Researcher: The target is a Peptidase S24/S26A/S26B/S26C domain-containing protein, with this sequence: MKLDNFTFSELVAARVAELGGKVSVIEKQHGLKPDAIRNVIRSPEGAGPTLTRAKEICEALELDFYIGAKRPPEPSMPRSSHEKVQLLSDFAFVERFDVSLSAGPGANGDNARKLSPVSFRRDWLSEKGLLPDKCVVCSVGGNSMEPLLFEGDLVLLDRRQADLRDGQIYGVVDIEGDTRIKRIELIENGLLLRSENPDCPTELRQGEDANRVRIIGSLAWSGHSHDARKQKPRPAKHSRPMFKHNWI

The starting design is a 66-residue minibinder: MEFEFYESDNATLNVVSGSDGDYLIQYTRDGETKLAVVNESDAEIIVELFEEDDFDALEEYIEYFQ

Where does it sit?

Modeller: Its first strand pairs with the target backbone at H226, its sheet covers a hydrophobic surface including F91, F93, V118, F120 and L154, and its helices meet the loop around P75. Residues numbered up to 66 are the binder's, and higher numbers are the target's. All structures and outcomes here are computed, not measured. Each round is compared with the parent, the best design so far.

Researcher: Does F5V+S19G+D22L improve binding, or is it a liability?

Modeller: It's predicted to be a major liability. In the parent, F5 rests against L154 and S225, loop residue D22 forms a salt bridge with R79, and S19 only grazes the target. The variant has no reliable placement. Losing the ring or the charge could hurt, but the mutations can't be separated.

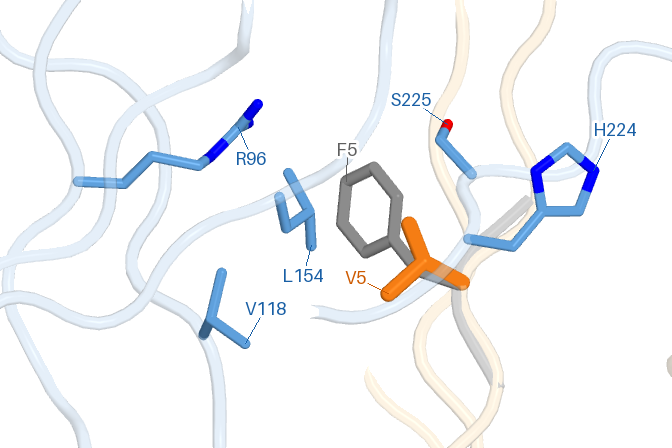
F5V laid onto the parent's pose near target R96, V118 and L154, with the old side chain gray, the new one orange and target residues blue. Dashes in these pictures mark polar contacts in a single prediction; the description keeps to bonds found in a majority of the models.

Researcher: What happens to binding in the Y6N variant?

Modeller: It likely goes down. Y6, in the first strand, lies against H226, which the shorter asparagine hardly reaches. The hydrogen bond from E4 to H226 also goes, so the ring may help seat this stretch.

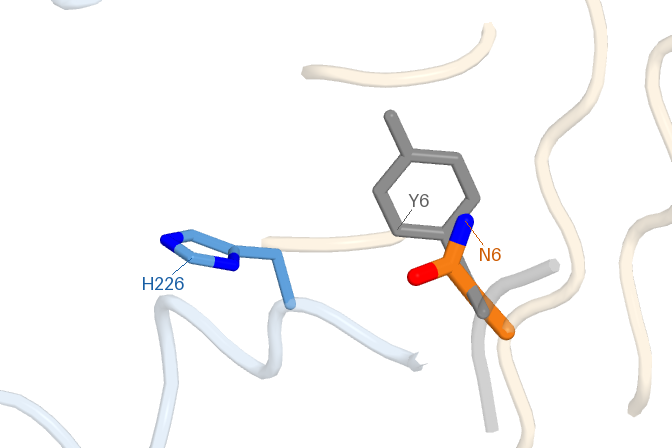
Y6N beside target H226.

Researcher: Should I prioritize Q66L when choosing which binders to make?

Modeller: No particular reason; predicted binding is about the same. The terminal glutamine brushes K84, and leucine hydrogen-bonds to it through the backbone, which needs no special side chain. V16 meanwhile loses contact with F120. The parent stays.

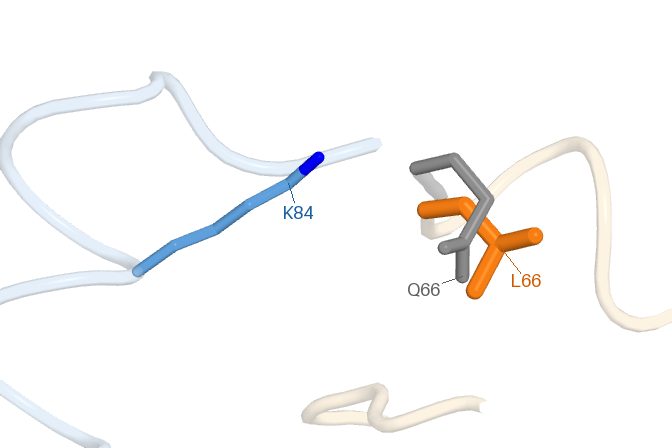
Q66L beside target K84.

Researcher: If you tried F3Y, what outcome for binding would you anticipate?

Modeller: A steep predicted decline. F3, in the first strand, sits among V118, F120, L154 and W221, and with tyrosine no convincing complex emerges. The added hydroxyl probably finds neither room nor a polar partner in that hydrophobic pocket.

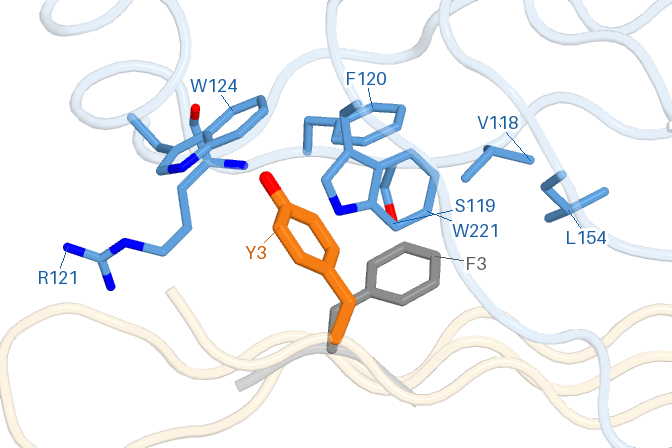
F3Y among target V118, F120, L154 and W221.

Researcher: Is D42Y a neutral change as far as binding goes?

Modeller: No, it's predicted to be detrimental. D42, in the first helix, hydrogen-bonds to the backbone and side chain of S76. Tyrosine trades those bonds for contact with P73, while N39, I45 and Y61 lose their holds on the same loop. A small polar residue seems to suit it better.

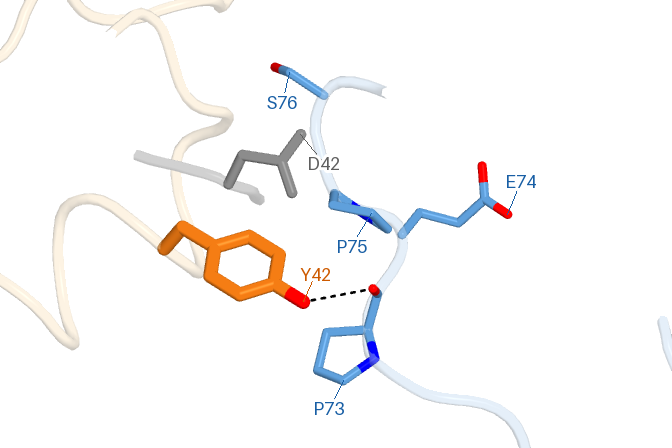
D42Y by the target loop from P73 to S76.

Researcher: Assess whether E7R+D9E+Y64M damages binding to the target.

Modeller: It doesn't; modelled binding is stable. R7 keeps the backbone pairing with H226, extends it to A228 and forms a salt bridge with D227, but sits near the like charge of R229. E9 loses the salt bridge D9 made with R229, while M64 touches P75 as tyrosine did. Gains and losses may cancel, and the parent stays.

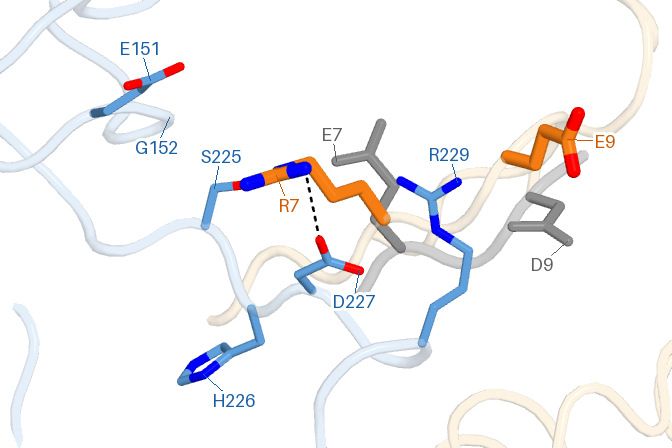
E7R and D9E near target S225, H226, D227 and R229.

Researcher: Does M1Y+F5V+D53K improve binding, or is it a liability?

Modeller: It's a severe predicted liability. The parent's M1 nestles against F120, R121 and W124, while loop residue D53 only skims R229. The variant finds no dependable pose. F5V recurs from the first round, which makes it a suspect, but again it isn't isolated.

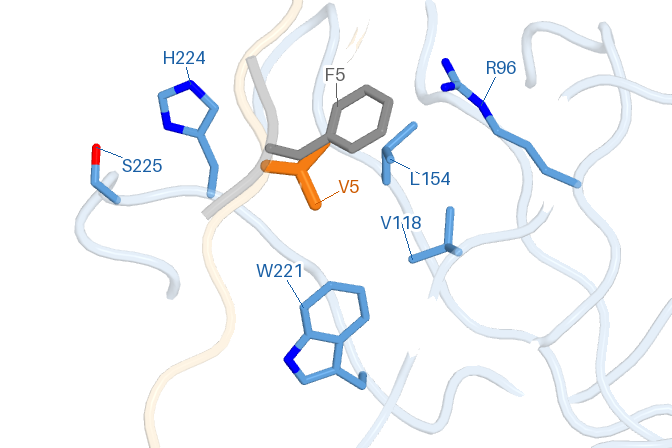
F5V near target R96, V118, L154 and W221.

Researcher: What happens to binding in the V16L variant?

Modeller: It likely goes down. Leucine at this second-strand position meets F91, S119 and F120, just as valine did. Nearby, N14 and Q26 gain hydrogen bonds to S119, but L24 loses F93. The extra bulk may disturb a close fit between the sheet and the target.

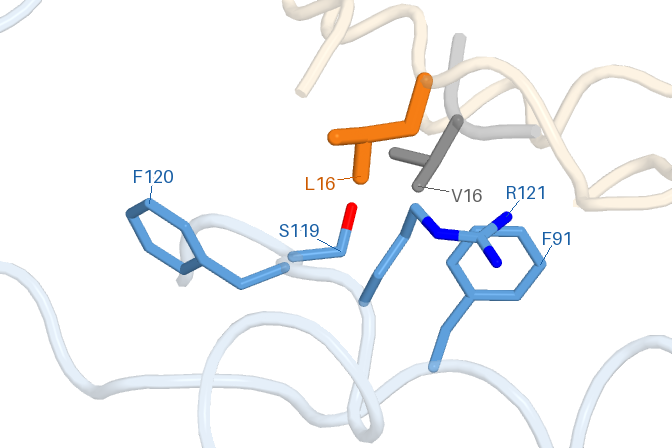
V16L against target F91, S119 and F120.

Researcher: Should I prioritize E2Y?

Modeller: Yes; predicted binding rises, and this becomes the parent. Neither residue at this loop position touches the target steadily, although F5 gains contact with R96 and V118. The effect may be indirect, and the contacts don't settle its cause.

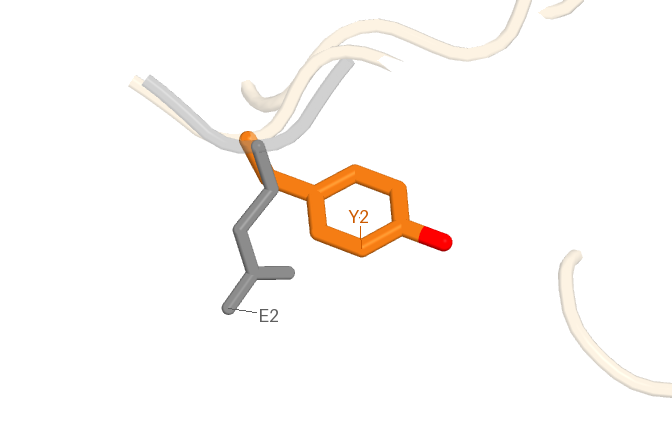
E2Y, with no target residue close enough to draw.

Researcher: If you tried F5I, what would you anticipate?

Modeller: A large decline in predicted binding. Isoleucine keeps V118, L154 and the backbone bond to H226 but loses R96, and F3 slips off L154. A branched aliphatic side chain apparently can't replace the flat ring, which also fits both rounds containing F5V.

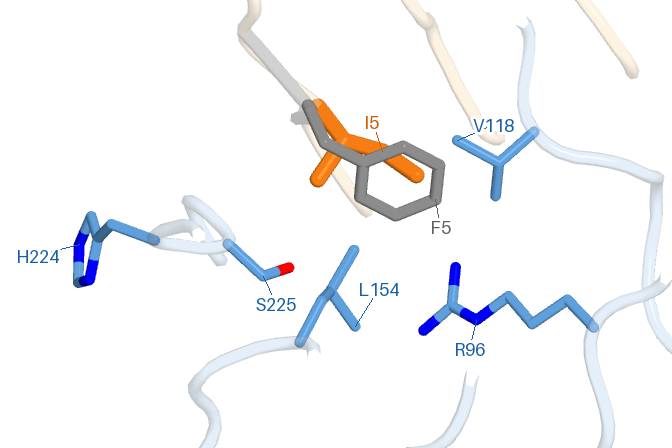
F5I near target R96, V118 and L154.

Researcher: Is S19R a neutral change?

Modeller: No, it's predicted to be beneficial, and it joins E2Y in the parent. The loop serine scarcely reaches D90 and R121, whereas the long, positive arginine forms a salt bridge with D123. That charge pairing plausibly explains the gain.

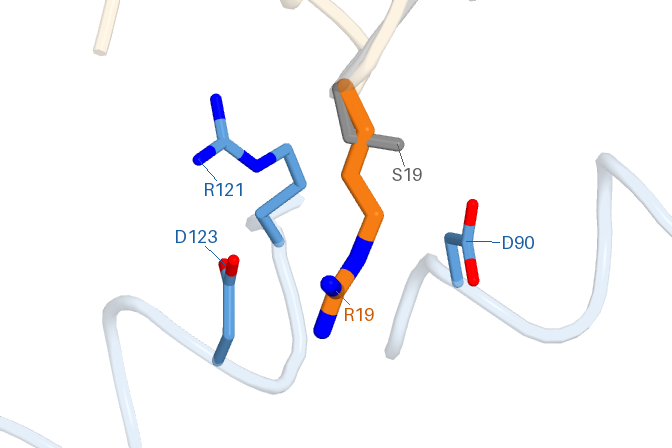
S19R near target D90, R121 and D123.

Researcher: Assess whether E51V damages binding.

Modeller: It doesn't; computed binding holds steady. This first-helix glutamate only brushes A228, and valine adds equally faint contact with Q231 and P233. The position looks peripheral, and the parent keeps E51.

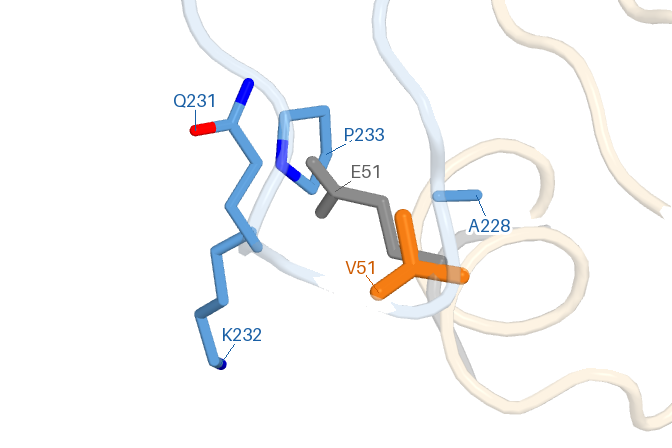
E51V near target A228, Q231 and P233.

Researcher: Does F3S improve binding, or is it a liability?

Modeller: It's a serious liability in the prediction. Serine gives up the ring's hydrophobic contacts and just grazes S119 and W221, while M1 and S17 lose contacts with R121. Taken with F3Y, this suggests the pocket needs to be filled, and with something nonpolar.

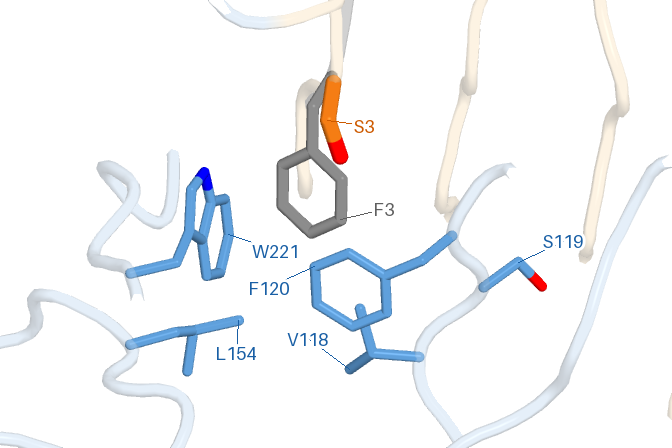
F3S among target V118, F120, L154 and W221.

Researcher: What happens to binding in the L24E variant?

Modeller: It likely drops sharply. L24, in the third strand, lies against F91 and F93. Glutamate keeps F91, reaches L88 and hydrogen-bonds to S119, but loses F93. One such bond probably can't repay the cost of burying a charge among hydrophobic residues.

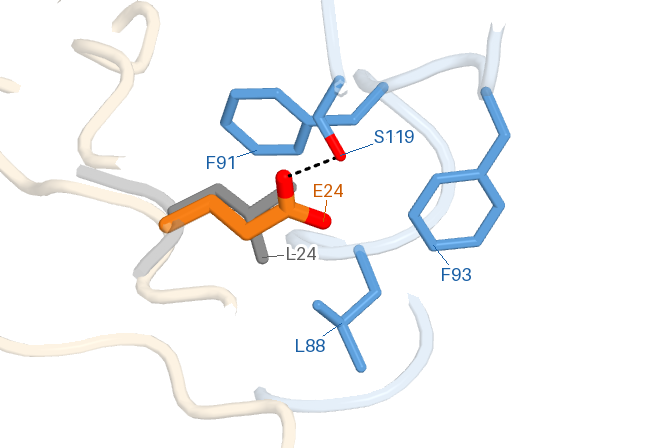
L24E near target L88, F91, F93 and S119.

Researcher: Should I prioritize Q26N+V37I+I45V?

Modeller: Yes; binding is predicted to rise, and all three enter the parent. Each keeps its partners: third-strand N26 hydrogen-bonds to S119 and the P117 backbone, fourth-strand I37 meets L87 and L88, and first-helix V45 touches P73. N14 gains a hydrogen bond to S119. These small size changes may refine the fit, but none can be credited alone.

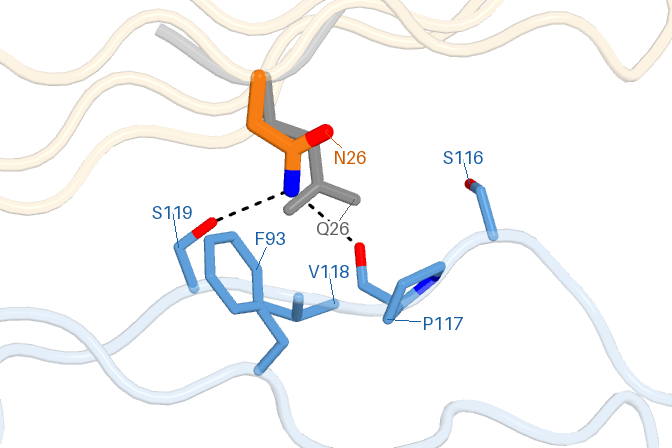
Q26N near target F93, P117 and S119.

Researcher: If you tried E7A, what would you anticipate?

Modeller: Essentially no predicted change. The parent's E7 pairs with H226 and A228 through its backbone, and alanine keeps the H226 bond. As the earlier arginine variant also suggests, the side chain seems secondary here. E7 stays.

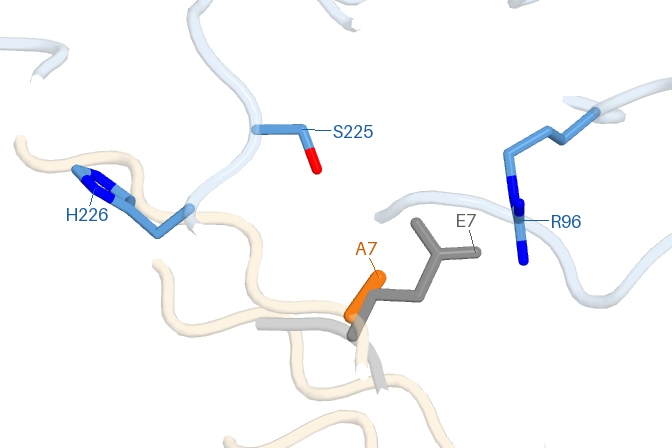
E7A near target R96, S225 and H226.

Researcher: Is D9S a neutral change?

Modeller: Yes, it's predicted to be neutral, so D9 stays. Serine loses the salt bridge with R229, as E9 did, while Y2 and A43 pick up contact with F243. That loop salt bridge may be worth little, or the new contacts may compensate.

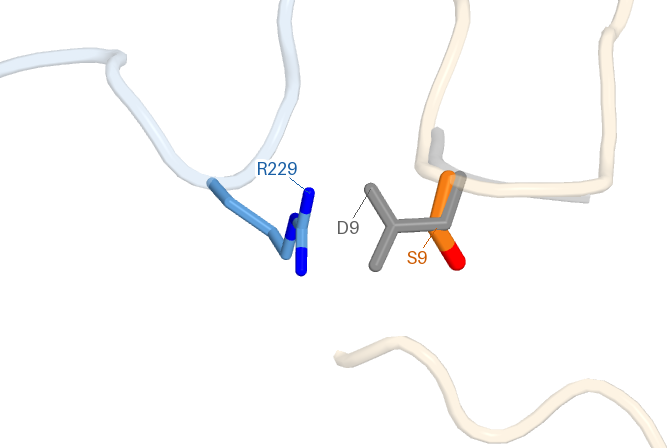
D9S beside target R229.

Researcher: Which design comes out best overall?

Modeller: The one carrying E2Y+S19R+Q26N+V37I+I45V. Its interface is confidently modelled, and its predicted binding is far better than the start's. Its sequence is: MYFEFYESDNATLNVVSGRDGDYLINYTRDGETKLAIVNESDAEVIVELFEEDDFDALEEYIEYFQ

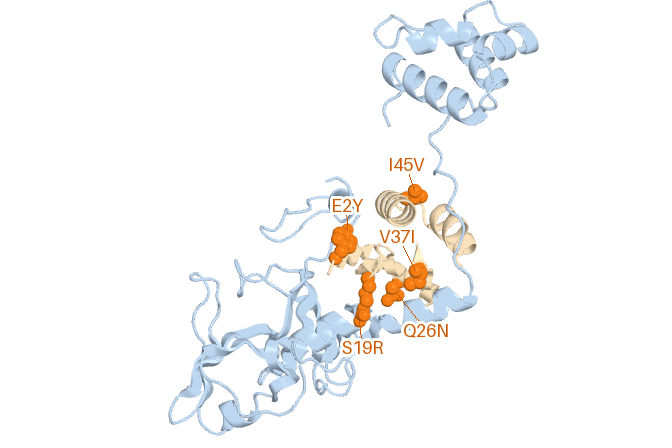
The final complex, with the target pale blue, the binder pale orange and side chains that differ from the start as orange spheres.

Researcher: What does this target want from a binder?

Modeller: The predictions favor a hydrophobic centre: phenylalanine at 3 for the pocket of V118, F120, L154 and W221, another at 5 against R96, V118 and L154, leucine at 24 against F91 and F93, and a compact valine at 16. Around it, they favor strand pairing with H226, tyrosine at 6 and aspartate at 42 for S76.

They also favor tyrosine at 2, the combination of N26, I37 and V45, and arginine at 19 near D123, though the final model shows that as a contact rather than a salt bridge. Positions 7, 9, 51 and 66 appear tolerant. They argue against polar groups at 3, charge at 24, losing the rings at 5 or 6, and extra bulk at 16 or 42.